Scientist: The target is an OmpR/PhoB-type domain-containing protein from Alicyclobacillus: MRSGKEILLSDMEFRLLDELFRKRNQIVPTSDLIYALWNTVPTACRANLANLIYRLRNHLGDRSLIVSVHGVGYMLRVSQDYLERIVNQMVTMVVA

The starting nanobody, numbered sequentially, is: EVQLVESGGGLVQAGGSLRLSCVASGITGSIDFMAWYRQPPGNERDWVATIVYEFTKYADSVKGRFTVSRDNAKNTLYLQMNSLEPEDTATYYCWDYYRDIWGQGTLVTVSS

Backbone model:
């Protein structure tokens, strides 16, 4: 059991993370994300996406990792520091 | 349901090699945040290696001897273990970090 805190991602959160990571350090347009996640027109699901981004930010443990660019889209920032933090969390979060 | 199943363990002489597999089934996404742990008999689980997308990190005790890799087409995680030592004897587990699931383990015994 990890440290007693829940860090599980839902299926949709995991899919969102995958989309953002595939184009990491680049702004992914809202329309591309909505199409990838819900296979629908860009004007639908904007609130759903915003809520999903909010939940993913919380579960990643650092809200600054996902940048919102108003009117454009979202970007996952991936740096060496980010990767080291995730790897270190994976090393330190296991309780035997 | 999502399951991880390890295989490839067995008895091997010191200096030998083994390749472990961890097959993920029932997933709708990738296995991009994965780790290998091992539990020596009578001891706690120890971290062995982590793979996050293309980035890898290893415990000092296995650096240069073990290599973690992934085959996305088969949803399979691998651990290539070379130059095995008796101290590597353990049950080896794969772990999916974000889904928080573990495999059942595969036993590796390294004889002196």

Colleague: All structures and binding changes here are computed, reflecting how a structure prediction model rates each variant's interface.

Scientist: The first candidate carries F33H in CDR1 and Y53R in CDR2. What do the original residues touch?

Colleague: F33 rests against target F14, L17, I86 and M90, while Y53 hydrogen-bonds to target D18 and leans on F21. The pair is predicted to be strongly deleterious, leaving no reliable binding pose. More polar side chains probably suit this greasy surface poorly, though either mutation could be responsible.

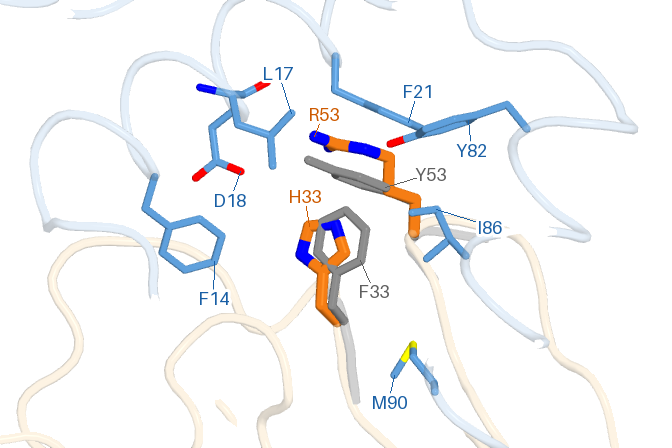
F33H and Y53R laid onto the earlier pose near target F14, D18 and F21, with old side chains gray, new ones orange and target residues blue. Throughout, dashed lines are the polar contacts of just the one model drawn; a bond that most other predictions lack is treated as absent in the text.

Scientist: What about K57Y in CDR2 with D100H in CDR3?

Colleague: K57 touches target V87 and hydrogen-bonds to N88; D100 touches target L8 and forms a salt bridge with R2. This candidate is predicted to be beneficial and becomes the baseline. Y57 keeps only V87, while H100 lies against target E6 and I7, bonding to the I7 backbone. Removing an acid near E6 may help, as may a ring over the valine.

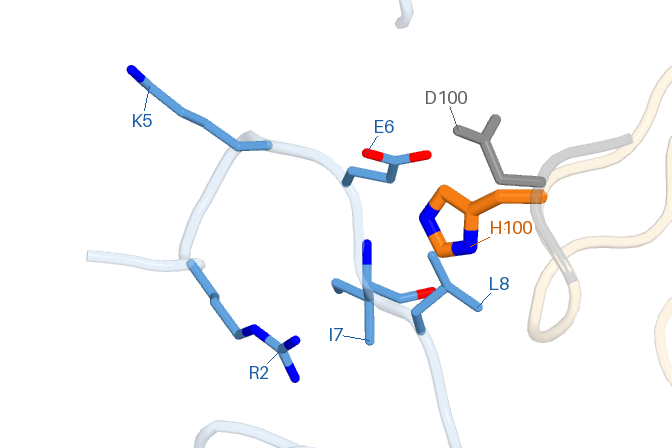
D100H beside target R2, E6, I7 and L8.

Scientist: And Y97K with R99Y, both in CDR3?

Colleague: Y97 contacts target I86 and M90 and hydrogen-bonds to Q89, and R99 lies against target F14. The prediction is deleterious, so the baseline stays. K97 retains only M90, and Y99 still meets F14. Lysine's charge may be unwelcome on that hydrophobic helix face, but the tyrosine could also contribute.

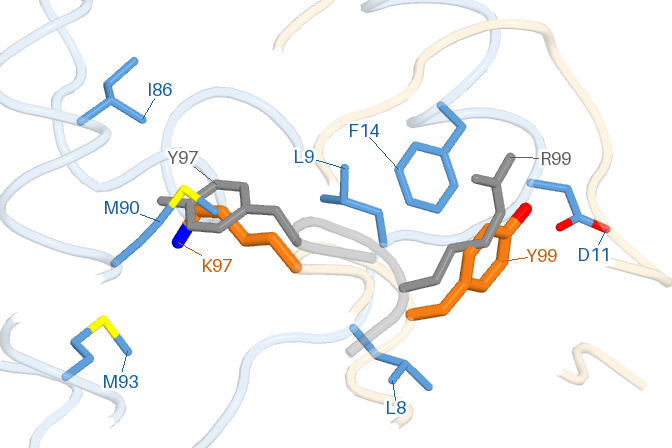
Y97K and R99Y near target F14, I86 and M90.

Scientist: Suppose Y97L comes with Y98R.

Colleague: Y97 has those same partners, and Y98 nestles among target L9, F14, L17 and L60. Together they are predicted to be highly deleterious, and the model cannot place the binder with confidence. A charge entering that hydrophobic pocket is a plausible cause.

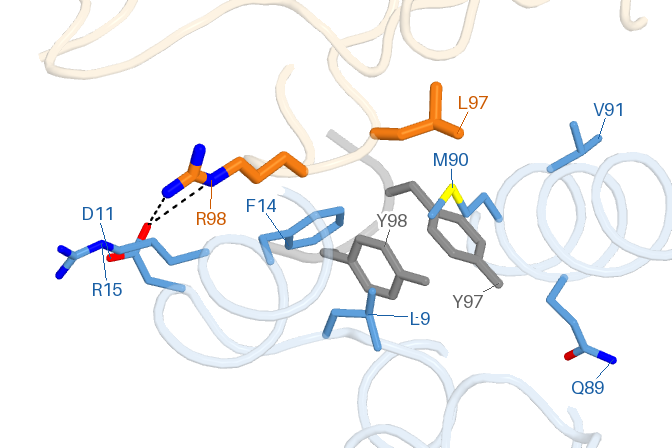
Y98R and Y97L with target L9, F14, Q89 and M90.

Scientist: How about S30I in CDR1 with R99Q?

Colleague: S30 hydrogen-bonds to target D18, and R99 touches target F14. The predicted effect is neutral, and neither is kept. I30 reaches F14, Q99 only grazes the target loop around I7, and binder H100 loses its backbone bond. New hydrophobic contact may offset the losses.

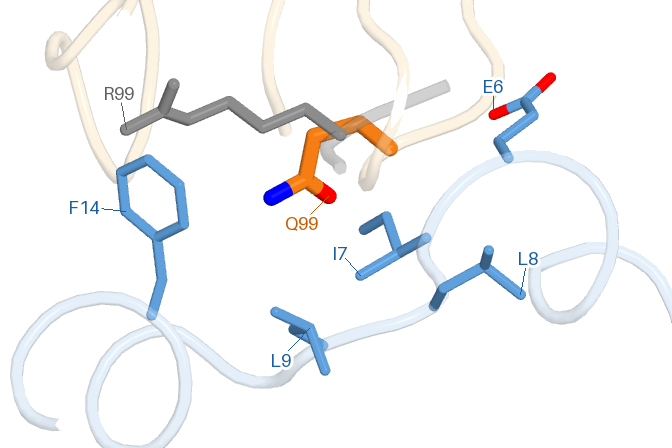
R99Q near target I7, L8, L9 and F14.

Scientist: What happens with D32S in CDR1 and T50R in CDR2?

Colleague: D32 sits near the like charge of target D18, and T50 touches target M90. The combination is predicted to be severely deleterious, with no dependable pose. Arginine may be too bulky and charged beside M90, although serine's share is unknown.

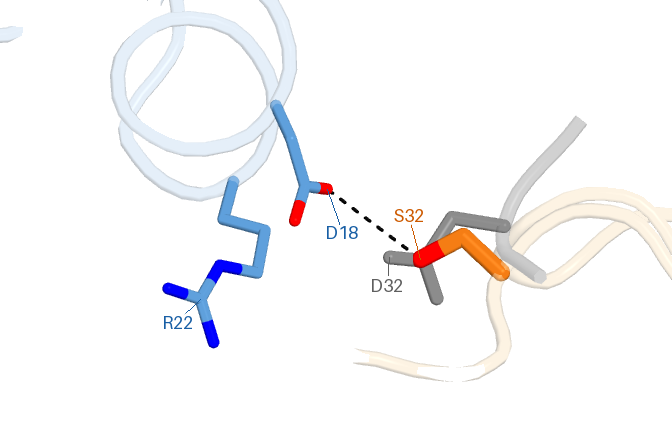
D32S near target D18 and R22.

Scientist: Take Y98R with H100N.

Colleague: Y98 occupies the pocket at target L9, F14 and L17, and H100 holds the target's I7 backbone. This is predicted to be deleterious. The pose shifts: R98 keeps F14 but forms a salt bridge with target D18, and N100 merely brushes target M1. That bridge apparently cannot replace the pocket and loop contacts.

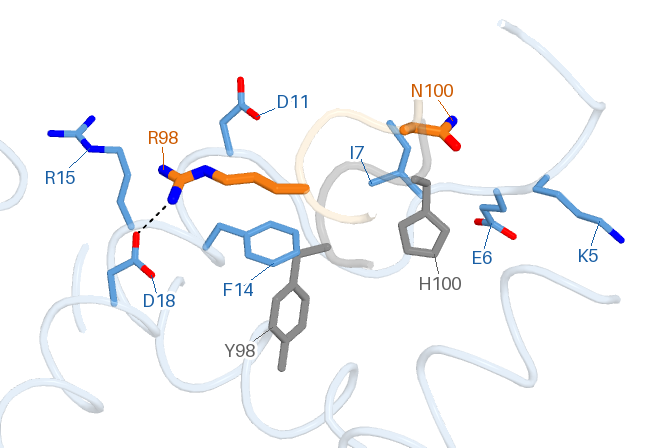
Y98R and H100N with target E6, I7, F14 and D18.

Scientist: And S30A with R99E?

Colleague: S30 bonds to target D18, and R99 rests on target F14. A large deleterious effect is predicted, without a credible pose. Both positions tolerated replacement earlier, so I suspect the new negative charge near acidic target residues such as D11.

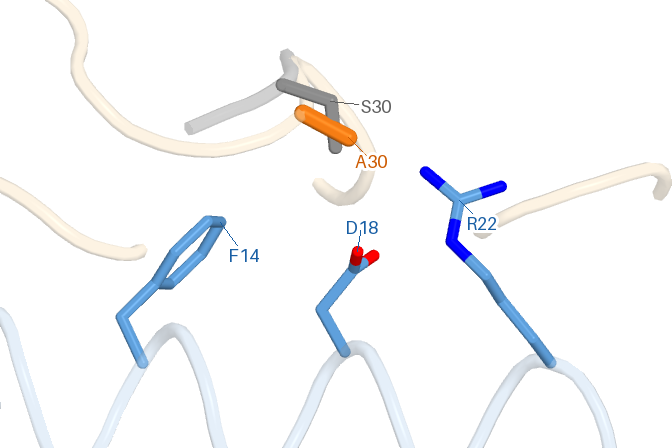
S30A laid onto the earlier pose near target F14, D18 and R22.

Scientist: What of V52A in CDR2 with W95N in CDR3?

Colleague: V52 contacts target F21, and W95 contacts target M93. The pair is predicted to be strongly deleterious, and the binder's placement becomes uncertain. Both mutations remove hydrophobic surface, which probably leaves those partners poorly covered.

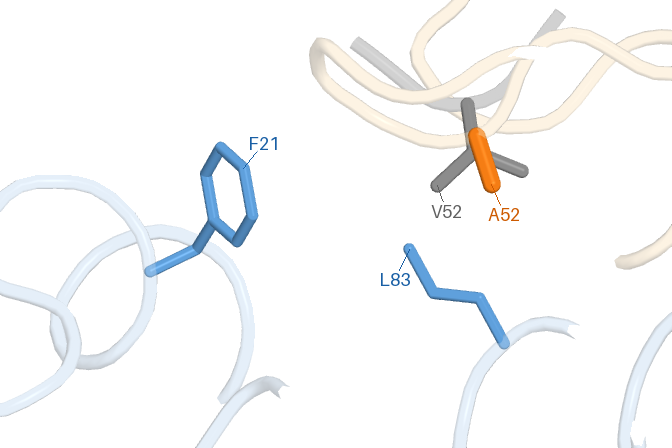
V52A near target F21 and L83.

Scientist: Consider W95M with its neighbor D96I.

Colleague: W95 touches target M93, while D96 has no consistent partner. These are predicted to be strongly beneficial, and both enter the baseline. M95 keeps M93, and I96 reaches target F14. Binder F33 also gains F14, and Y53 adds a bond to the target's D18 backbone, though S30 loses its bond to D18. Exchanging an acid for a hydrophobe plausibly improves the fit around F14, but methionine may share the credit.

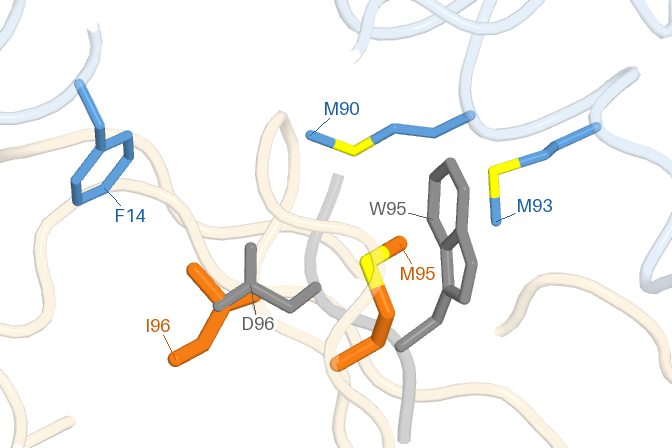
W95M and D96I with target F14, M90 and M93.

Scientist: How does T28E in CDR1 fare with Y53N?

Colleague: T28 makes no lasting contact, whereas Y53 bonds to target D18 and lies against F21 and R22. The outcome is predicted to be heavily deleterious, with no trustworthy pose. Asparagine probably cannot match tyrosine's reach and flat surface, though the added acid may also matter.

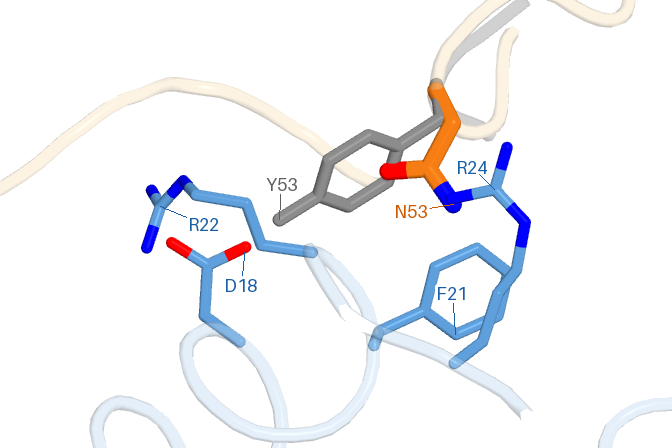
Y53N laid onto the earlier pose near target D18, F21 and R22.

Scientist: And D32N with Y97P?

Colleague: D32 presses against target D18, acid beside acid. Y97 touches target I86, Q89 and M90, bonding to Q89. The candidate is predicted to be beneficial and is the new baseline. N32 hydrogen-bonds to D18, P97 touches just M90, and binder Y98 takes over the Q89 bond. The amide may suit D18 better, or proline may steady CDR3; their effects aren't separated.

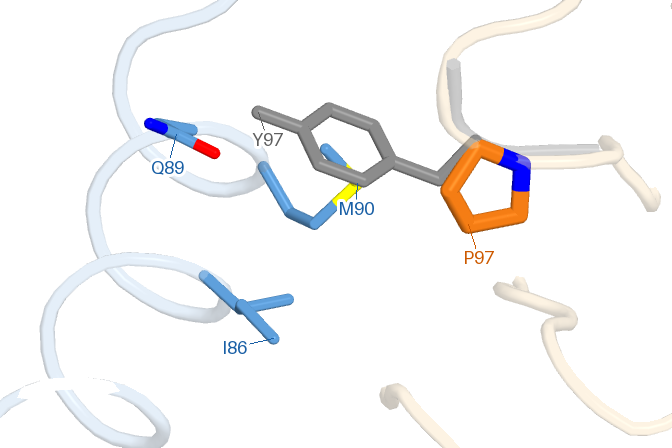
Y97P beside target I86, Q89 and M90.

Scientist: What about P97F with Y98P?

Colleague: P97 touches target M90. Y98 contacts target I7, L9, F14 and L17, bonds to Q89, and pairs backbone to backbone with L9. The prediction is sharply deleterious. F97 adds target I86, but P98 loses I7 and both bonds. Proline lacks a backbone NH, so it probably disrupts pairing with the target loop; binder H100 loses its bond there too.

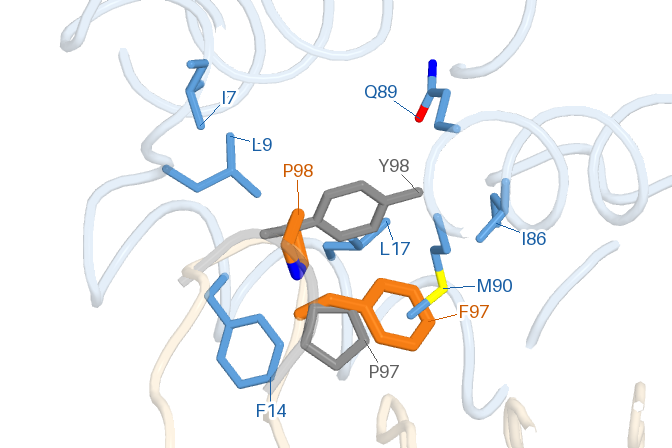
Y98P and P97F with target L9, F14, I86 and M90.

Scientist: Take F55Y in CDR2 with P97L.

Colleague: F55 lies among target F21, R24 and L83, and P97 meets target M90. This is predicted to be neutral, so the baseline holds. Y55 adds a hydrogen bond to R24 and L97 still covers M90, while binder Y98 loses its Q89 bond. Leucine's acceptability here suggests that Y98R was the larger problem in their earlier pairing.

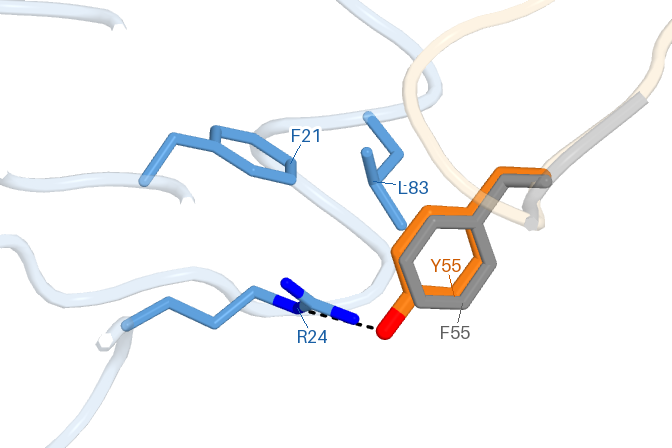
F55Y beside target F21, R24 and L83.

Scientist: And T50I with V52F?

Colleague: T50 now only skims target M90, and V52 touches target F21. The model predicts a neutral result, and neither is adopted. I50 settles against M90 and F52 extends to target L83 and I86, but binder F33 loses target L17. Larger hydrophobes seem to fit without any net advantage.

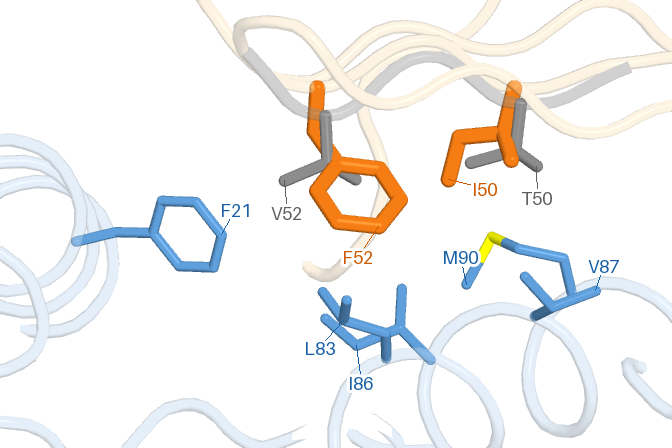
V52F and T50I with target F21, L83, I86 and M90.

Scientist: What do V52P and Y98S do?

Colleague: V52 meets target F21, and Y98 fills the pocket by target L9, F14 and L17. They are predicted to be very deleterious, and no convincing pose emerges. Serine would leave the pocket largely empty, and proline may distort CDR2.

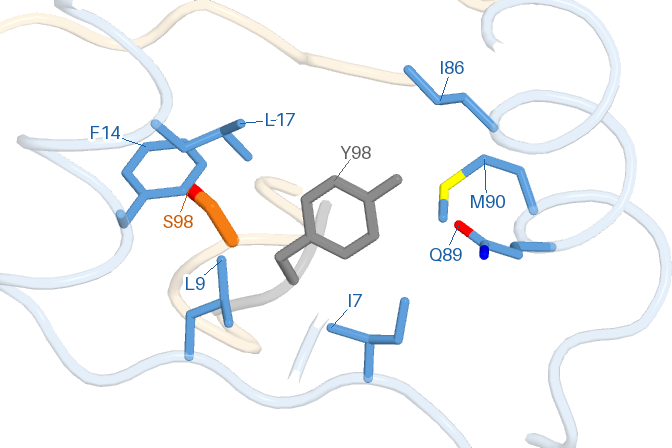
Y98S laid onto the earlier pose near target L9, F14, L17 and Q89.

Scientist: How about N32Y with R99F?

Colleague: N32 bonds to target D18. R99 now touches target S10 and F14, bonds to the L9 backbone and forms a salt bridge with D11. The predicted effect is strongly deleterious. Y32 touches D18 and F99 touches D11 and F14, but those polar bonds vanish, and binder I96 loses F14. Rings seem poorly matched to these acidic spots.

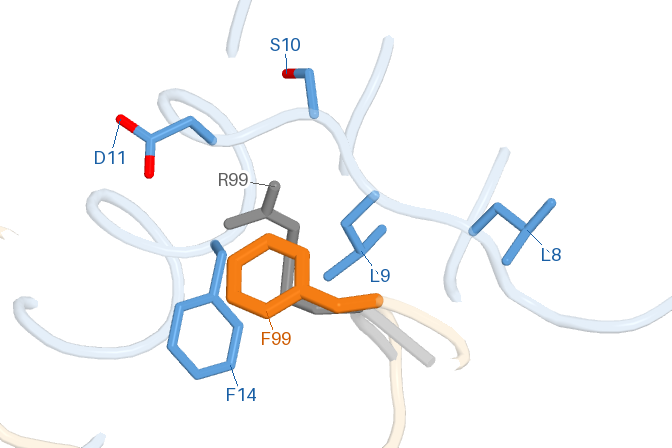
R99F near target L9, S10, D11 and F14.

Scientist: And N32S with Y57R?

Colleague: N32 bonds to target D18, and Y57 covers target V87. This candidate is predicted to be highly deleterious. S32 scarcely reaches D18, while R57 gains a salt bridge with target E84 and a bond to N88. However, framework residues Y37 and W102 lose target M93, and W47 loses M90. Those hydrophobic losses may outweigh the new bonds.

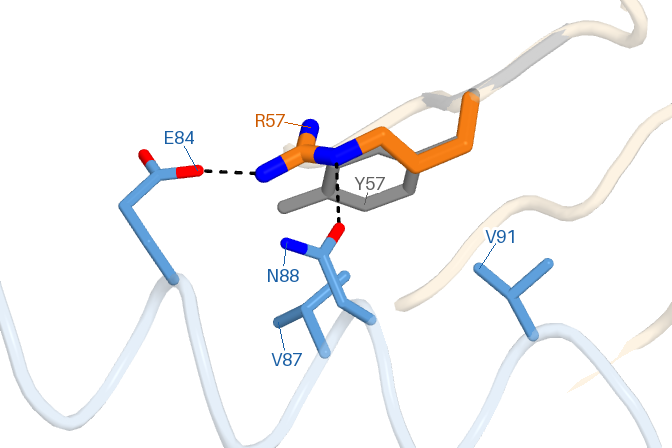
Y57R near target E84, V87, N88 and V91, with the old binder laid onto the new pose.

Scientist: What about N32E with F55Y?

Colleague: N32 bonds to target D18, and F55 contacts target F21, R24 and L83. The pair is predicted to be neutral and is not kept. E32 makes little contact with D18, and Y55 again bonds to R24. So the bond from position 32 looks dispensable, and charge alone doesn't explain that position.

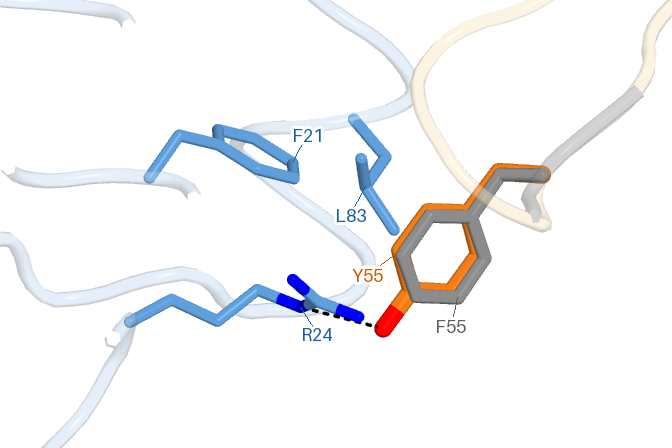
F55Y with target F21, R24 and L83.

Scientist: Which design comes out best overall?

Colleague: The baseline carrying D32N, K57Y, W95M, D96I, Y97P and D100H, predicted to bind far better than the start, with a confidently modelled interface: EVQLVESGGGLVQAGGSLRLSCVASGITGSINFMAWYRQPPGNERDWVATIVYEFTYYADSVKGRFTVSRDNAKNTLYLQMNSLEPEDTATYYCMIPYRHIWGQGTLVTVSS

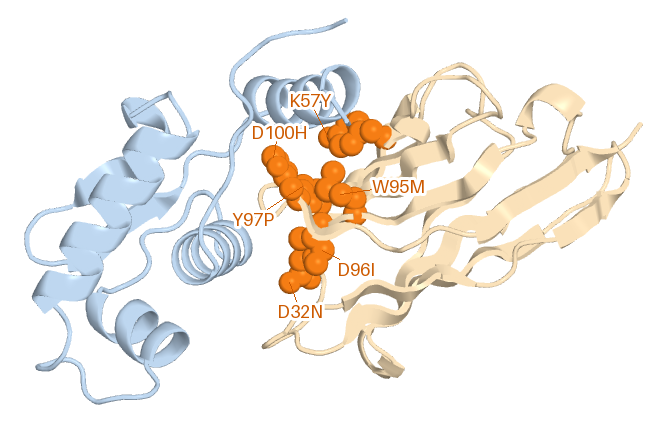
The final complex, with the target pale blue, the binder pale orange and side chains differing from the start as orange spheres.

Scientist: So what does this target want from a binder?

Colleague: The predictions favor hydrophobic coverage with polar bonds around its edge, although paired mutations leave individual contributions uncertain. Binder Y98 appears central, filling the pocket at target L9, F14 and L17 and pairing with the L9 backbone; every candidate replacing it fares worse. F33 and I96 join it around F14, while Y53 spans target D18 and F21.

Binder position 52 suits valine or phenylalanine, 55 an aromatic ring, and 97 proline or leucine. M95, Y57 and framework Y37, W47 and W102 cover the target stretch from V87 to V95. At the edge, the favored design has N32 against target D18, E54 against R24, R99 against D11 and H100 along the I7 backbone.

The predictions argue against new charges on the hydrophobic face, shrinking the side chains at binder 52, 53 or 98, and an acid or aromatic ring at 99. Extra salt bridges are not expected to compensate for lost hydrophobic contact.